Fitting a minibinder to holo-[acyl-carrier-protein] synthase

A protein surface that mixes oily side chains with charges of both signs asks two things of a binder: cover the nonpolar patch, and give the polar groups around it something in exchange for the water they lose. This site on holo-[acyl-carrier-protein] synthase from Campylobacterota poses that problem, with aromatic rings and isoleucines lying among acidic and basic residues. All structures and binding effects described here are computed, with none measured in an experiment.

The target sequence is: MVGIDITSIERIDRIFRQYGMDFLEHFLSAQEIKILESKNLNVASMAGFWAAKEACSKALGVGIGKDLSFLDIIISYTPKKAPLITLTQHKLEKFHINNLALSISHDGGFAIAIVIASFV

The starting binder, 74 residues long, is: EIEKEIAKEIIEEFKRKLPDFDKEEFDALEKKVLRNEGIDDFLDYVFENTDDDDIKLDAIDIYLRYKRVIKKLQ

Computed backbone of the complex, before any changes:
Amino acid sequence: MVGIDITSIERIDRIFRQYGMDFLEHFLSAQEIKILESKNLNVASMAGFWAAKEACSKALGVGIGKDLSFLDIIISYTPKKAPLITLTQHKLEKFHINNLALSISHDGGFAIAIVIASFV
Amino acid sequence: EIEKEIAKEIIEEFKRKLPDFDKEEFDALEKKVLRNEGIDDFLDYVFENTDDDDIKLDAIDIYLRYKRVIKKLQ
Repeated sequence: MVGIDITSIERIDRIFRQYGMDFLEHFLSAQEIKILESKNLNVASMAGFWAAKEACSKALGVGIGKDLSFLDIIISYTPKKAPLITLTQHKLEKFHINNLALSISHDGGFAIAIVIASFV
Repeated sequence: EIEKEIAKEIIEEFKRKLPDFDKEEFDALEKKVLRNEGIDDFLDYVFENTDDDDIKLDAIDIYLRYKRVIKKLQ
């Protein structure tokens, strides 16, 4: 199953400038915010994280909502800075996830993410 | 007063943007929001009924503004 999402960096930037950490805390955990802080709170990376979580929800055949929240979806990086995506243990079991693969790119004022899900 | 105006703005914005909403469920959520209740449930409803990131980001903008107004009134 494949999910894809494209997000405007400018729209993310505008909301972040107005609401700051309140905005980030709506869709990111403290650990994910620390990753962004290591990237100097780069807005393109914020848009990438948003797009990744939206693409993940599409790959699972649901939307972000009662069945799958932003905080159920966990983004991290390998030591070589490749992005990784997973779910909380409860949601991995609920959706029968075998593997999740993620790719993120930014260009031309947009962030795009693709998530590929395989199931048990 | 002001939270009621924001709640009305949320409701009117998303009536226009949600093509296939359940009117009875939406009306129930609307009543909760006008009582300063259920804003989280309303946001969940919006996210479950559209794939459009522009609409979702508009919903979050309004949601965060509502939360800040309510926090100041406490």

On the binder's fourth helix, L57, I60 and L64 cover a patch that includes target I15, Y19, F23 and W50. Binder K56, D58 and R68 form salt bridges with target E54, R11 and D22, respectively, while F47 and E48 on the third helix meet the target loop from I64 to K66. Each round makes replacements in the best design so far, called the parent.

Round 1 makes the replacements N36G and I60V, and the binder is now predicted to bind more readily. Binder position 36 sits in a loop with no lasting target contact. At position 60, the smaller valine keeps isoleucine's contacts with target F23 and H26 but lets go of W50, which gains a hydrogen bond from binder D53. Less bulk may let the helix settle differently, or glycine may ease the loop's turn. Both replacements carry forward.

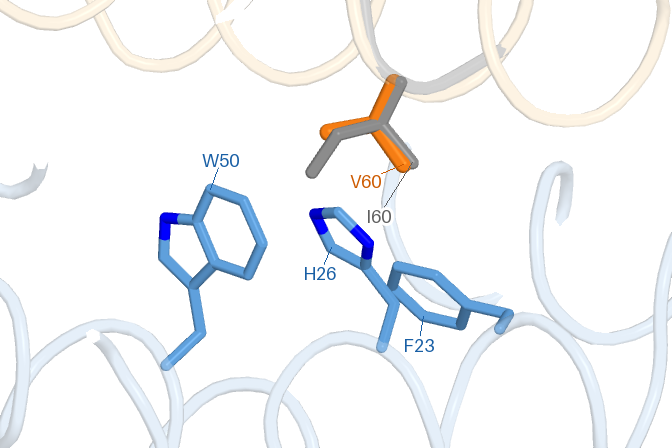
I60V beside target F23, H26 and W50, with the old side chain gray, the new one orange and target residues blue. Throughout, dashed lines are the polar contacts of just the one model drawn; the text follows the consensus of the predictions, so the two can differ.

In round 2, the prediction is that E48N, D53Q and R68H would make binding much weaker. Asparagine 48 gives up the contact with target G65. Glutamine 53 removes a negative charge near target D5 and E54, and trades a hydrogen bond to T7 for one to D5. Histidine 68, shorter than arginine and mostly neutral, loses the salt bridge to target D22 and hydrogen bonds to the Q18 and Y19 backbone. These losses plausibly outweigh any relief of repulsion, and the parent stays.

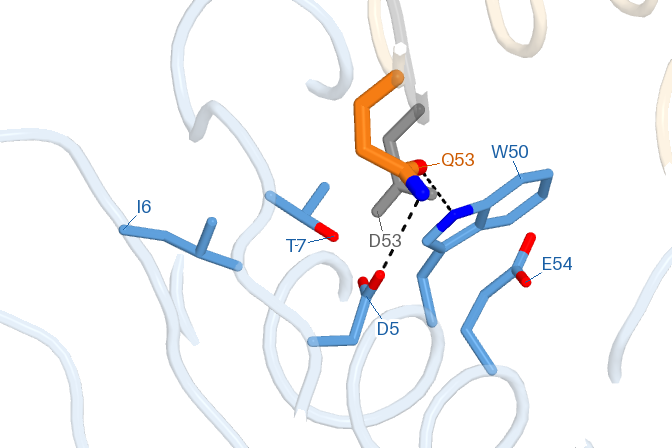
D53Q among target D5, T7, W50 and E54.

Following D51P and D58H in round 3, predicted binding is reduced. Binder D51 only grazes target K58, though proline could also constrain its loop. The clearer loss is at binder position 58, where histidine merely brushes target R11 and the salt bridge disappears. Binder K56 also packs less closely against target E54. Neither replacement is kept.

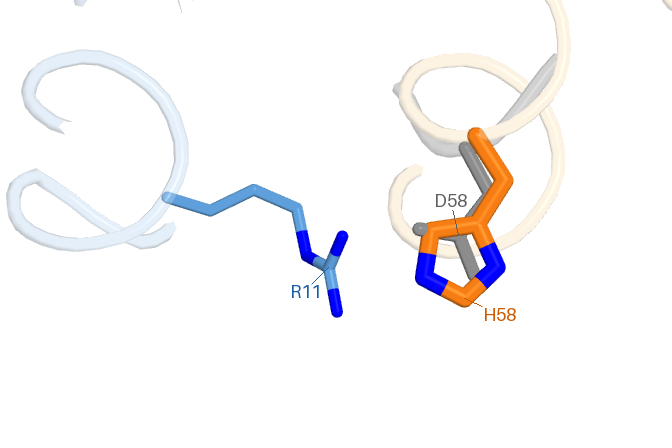
D58H beside target R11.

Round 4 tests D58R with L64F, and the computed verdict is a greatly impaired binder. No reliable bound structure emerges, so the reasons are conjecture. Arginine would face target R11 with a like charge, and phenylalanine may be too bulky for leucine's place against target Y19, D22 and F23. The parent stands.

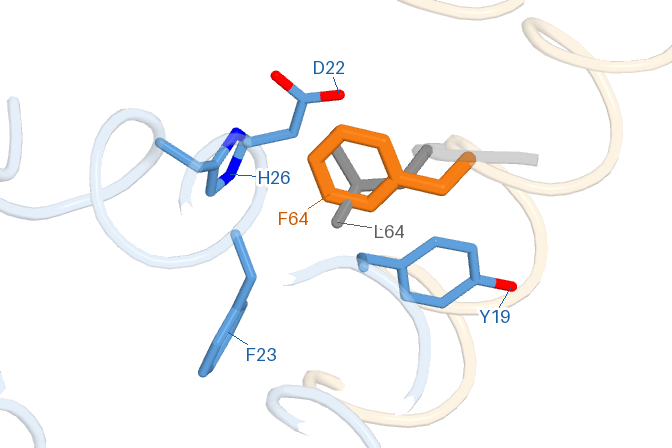
L64F with target Y19, D22, F23 and H26.

With D58K and D61K in round 5, the binder is expected to bind less readily. Lysine 58 puts a positive charge beside target R11, where aspartate offers an opposite one. Lysine 61 lies against target I15 and Y19 but lacks aspartate's hydrogen bonds to Y19. Either change could explain the decline, and both are dropped.

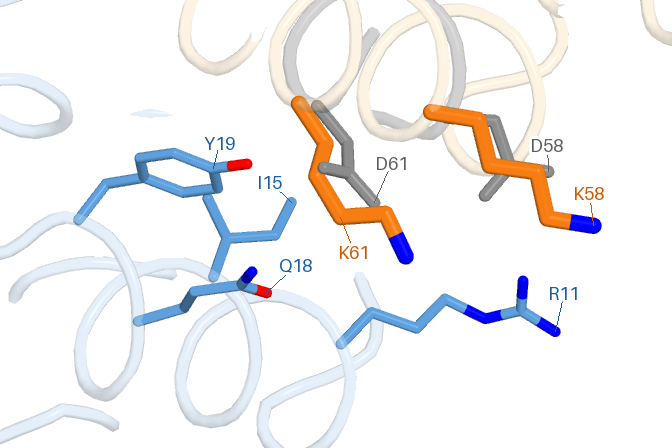
D58K and D61K near target R11, I15, Q18 and Y19.

Round 6 brings F47V and L57I, which on this prediction would make binding far weaker. The variant cannot be placed on the target with confidence. In the parent, F47 rests on target W50, I64 and F70, while L57 nestles among target R11, I12, I15, F23 and W50. Valine probably cannot fill the ring's space, and isoleucine, though as greasy as leucine, branches closer to the backbone and may fit differently. Neither carries forward.

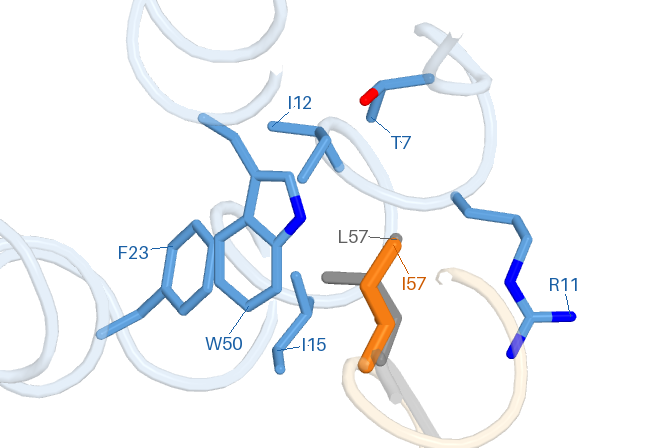
L57I among target R11, I12, I15, F23 and W50.

After D58H and L64P in round 7, modelled binding is sharply reduced, and the bound arrangement is uncertain. Histidine again removes the acid that pairs with target R11. Proline lacks the backbone NH that a helix uses for hydrogen bonding, so it may distort the fourth helix where leucine meets target Y19 and F23. The parent is retained.

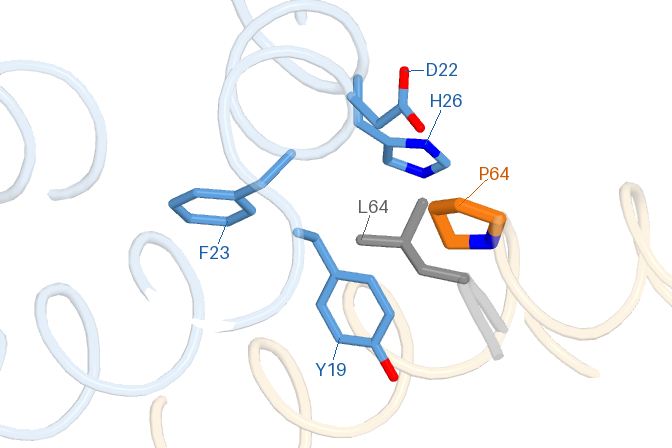
L64P with target Y19, D22, F23 and H26.

For round 8's variant, E1D with D41E, the predicted verdict is a roughly equivalent binder. Neither the binder's first residue nor position 41 on its third helix holds a contact with the target, before or after. Both replacements also preserve charge, so a similar result is unsurprising. The parent is unchanged.

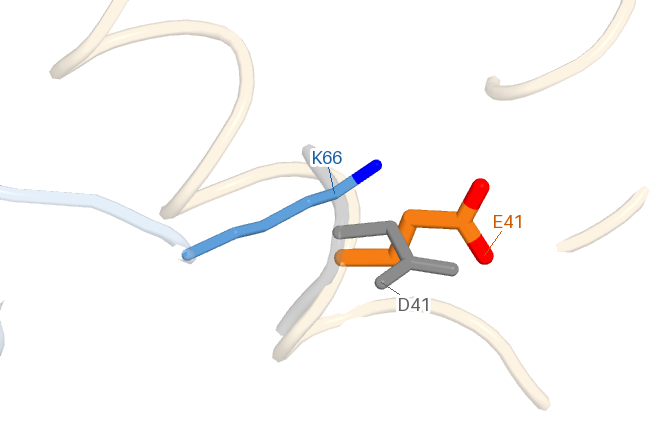
D41E shown with target K66.

Given L57P and R68V in round 9, the binder is predicted to bind far less readily. There is no dependable complex to inspect, but proline would remove the leucine lodged in the target's nonpolar patch and could disturb the helix. Valine at binder position 68 cannot reproduce arginine's salt bridge to target D22 or its side-chain hydrogen bonds. Both are discarded.

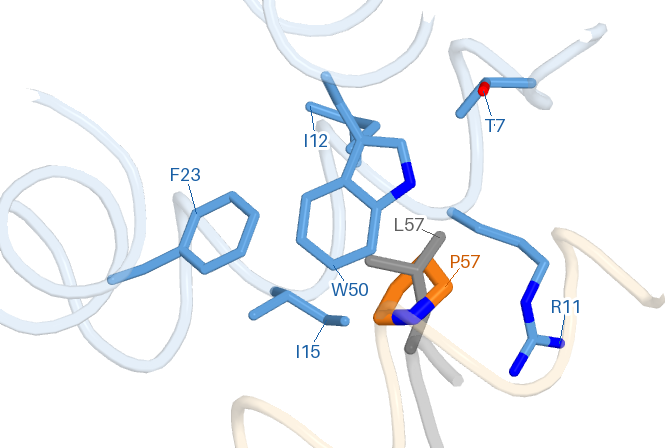
L57P, with the variant laid onto the parent's pose, among target I12, I15, F23 and W50.

In round 10, the calculation says E1D and D51E would make binding stronger. Both sit in binder loops, and neither new side chain engages the target steadily. Even the faint contact between binder D51 and target K58 disappears, so the contacts do not explain the gain. E1D's presence in the neutral round 8 hints at D51E without isolating it. Both join the parent.

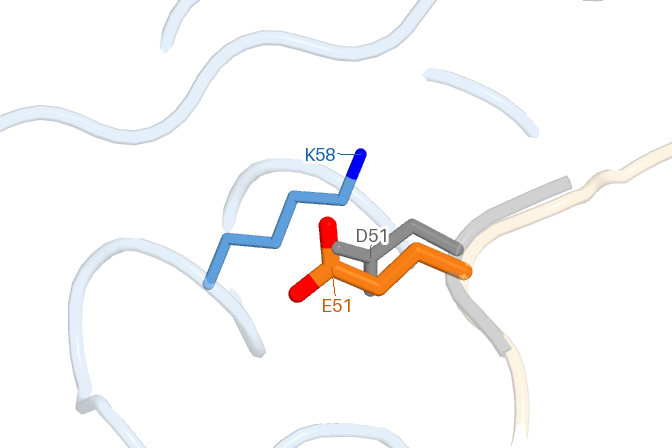
D51E shown with target K58.

Following K56R and R65K in round 11, computed binding is greatly reduced, although both replacements conserve charge. Arginine 56 keeps the salt bridge to target E54 and now leans on target I64, while binder E48 loses its hold on target G65 and the K66 backbone. Binder position 65 only skims target Y19 either way. The larger arginine head may unsettle the fit against the target loop. The parent stays.

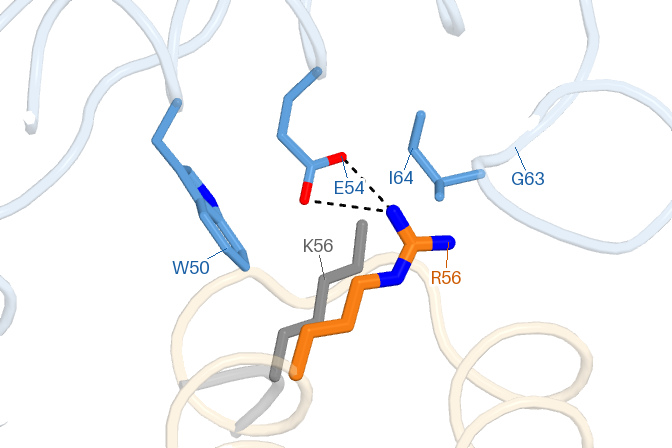
K56R near target W50, E54, G63 and I64.

Round 12 pairs K56N with D61L, and the modelled verdict is a severely impaired binder with no trustworthy placement. Asparagine is shorter than lysine and uncharged, so it cannot form the salt bridge to target E54. Leucine's side chain cannot accept a hydrogen bond from target Y19 as aspartate's can. Either loss may contribute, and neither replacement is adopted.

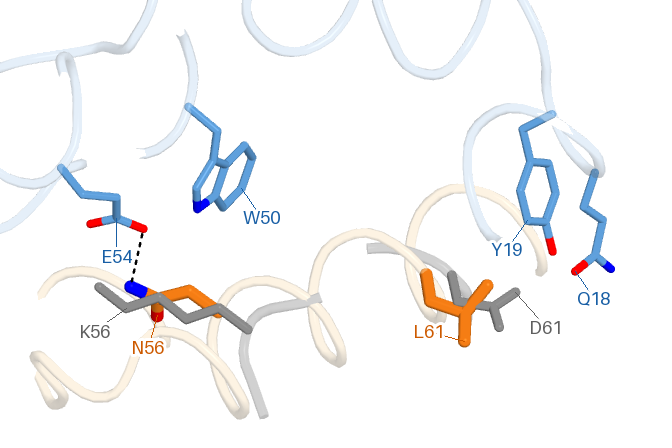
K56N and D61L with target Q18, Y19, W50 and E54.

Carrying D53E and K56Y in round 13, the binder is expected to bind much less readily, and its position on the target is unresolved. The parent's D53 hydrogen-bonds to target T7 and W50 while sitting near the acidic D5 and E54. A longer acid could spoil that geometry just as tyrosine removes the neighbouring positive charge. The parent stands.

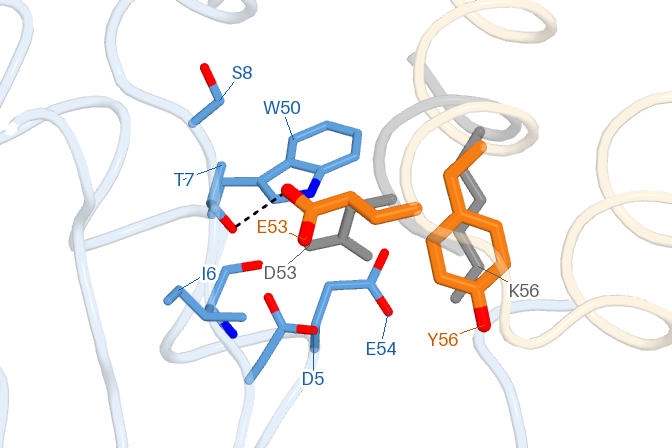
D53E and K56Y among target D5, T7, W50 and E54.

Round 14 introduces D44N, I62A and K72A, which are predicted to make binding stronger. On becoming neutral, binder residue 44 shifts its contact from target K66 to G65, and binder V60 now reaches target W50. Positions 62 and 72 on the fourth helix have no persistent target contact in either form. A small reseating of the binder may be responsible, but no single replacement can take the credit. All three carry forward.

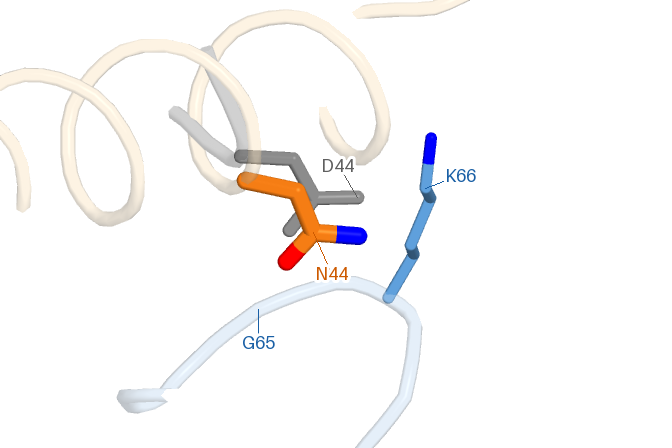
D44N beside target G65 and K66.

Following L34V and L43Q in round 15, predicted binding is enhanced. Binder L43 hardly reaches target H26, whereas glutamine lies against it and forms a hydrogen bond, as suits an amide beside a polar ring. Target R11 also gains packing from binder L57 while losing it from binder D54. The new hydrogen bond is an appealing explanation, though valine 34, on the second helix and without a stable target contact, could help indirectly. Both are kept.

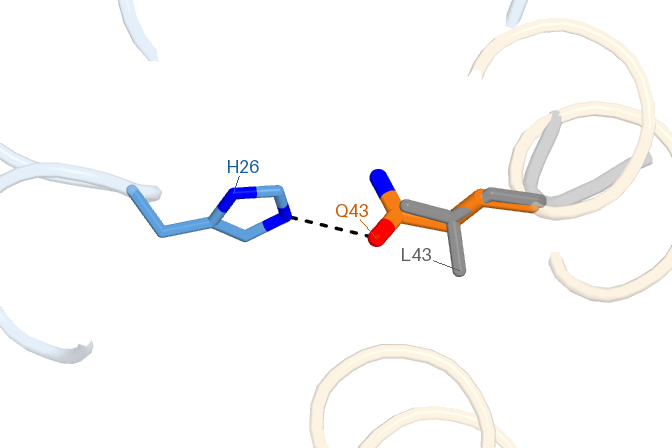
L43Q beside target H26.

Round 16 combines E48H and R68K, and the computed verdict is an impaired binder. Histidine 48 hydrogen-bonds to the backbone of target V62 in place of glutamate's contacts with G65 and K66. Lysine 68 keeps the positive charge but loses arginine's contacts with target Q18, Y19 and D22, suggesting that reach and a broad hydrogen-bonding head matter here. Binder D61 also loses its backbone hydrogen bond to target Y19. Neither replacement is kept.

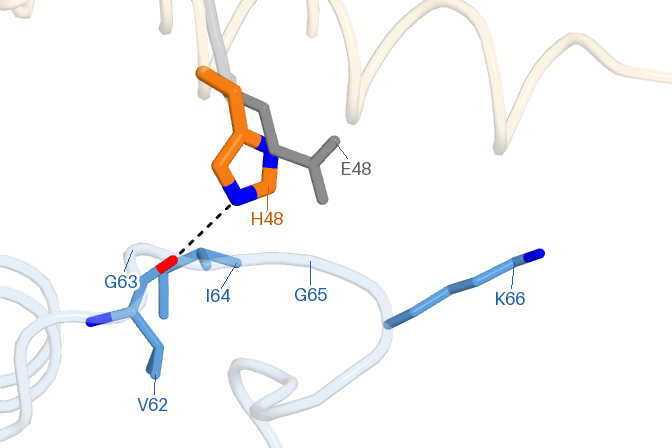
E48H along target residues V62 to K66.

The best design overall comes from round 15 and carries E1D, L34V, N36G, L43Q, D44N, D51E, I60V, I62A and K72A. It is predicted to bind far better than the start, with a confidently modelled interface.

Its sequence is: DIEKEIAKEIIEEFKRKLPDFDKEEFDALEKKVVRGEGIDDFQNYVFENTEDDDIKLDAVDAYLRYKRVIKALQ

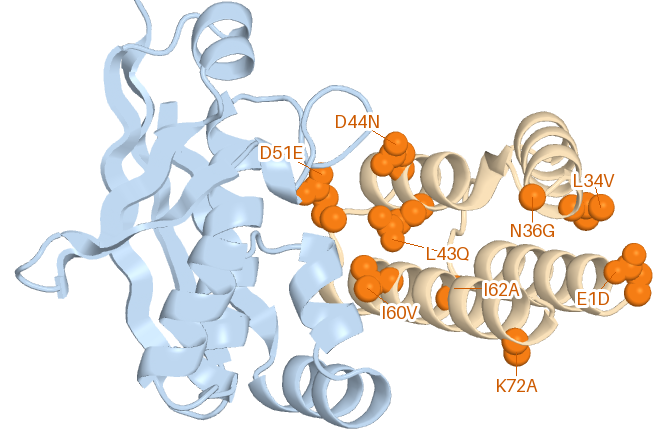
The final complex, with the target pale blue, the binder pale orange and side chains that differ from the start as orange spheres.

For this target, the predictions favor a nonpolar centre of binder F47, L57, V60 and L64, spread over the patch around target F23 and W50. Around it, they favor closely matched polar partners: binder K56 for target E54, an acid at 58 for target R11, aspartate at 61 for target Y19, and arginine at 68 for target D22 and the nearby backbone. Binder Q43 and Y63 meet target H26, binder D53 hydrogen-bonds to target T7 and W50, and binder N44 and E48 hold the target loop at G65.

Because the replacements come in groups, preferences at single positions remain inferences. Taken together, the predictions argue against prolines in the fourth helix, a positive charge facing target R11, and reshaping the side chains at binder positions 47, 57 and 64. They also urge caution in exchanging lysine and arginine at 56 and 68, where the target appears to need a particular shape as well as a charge.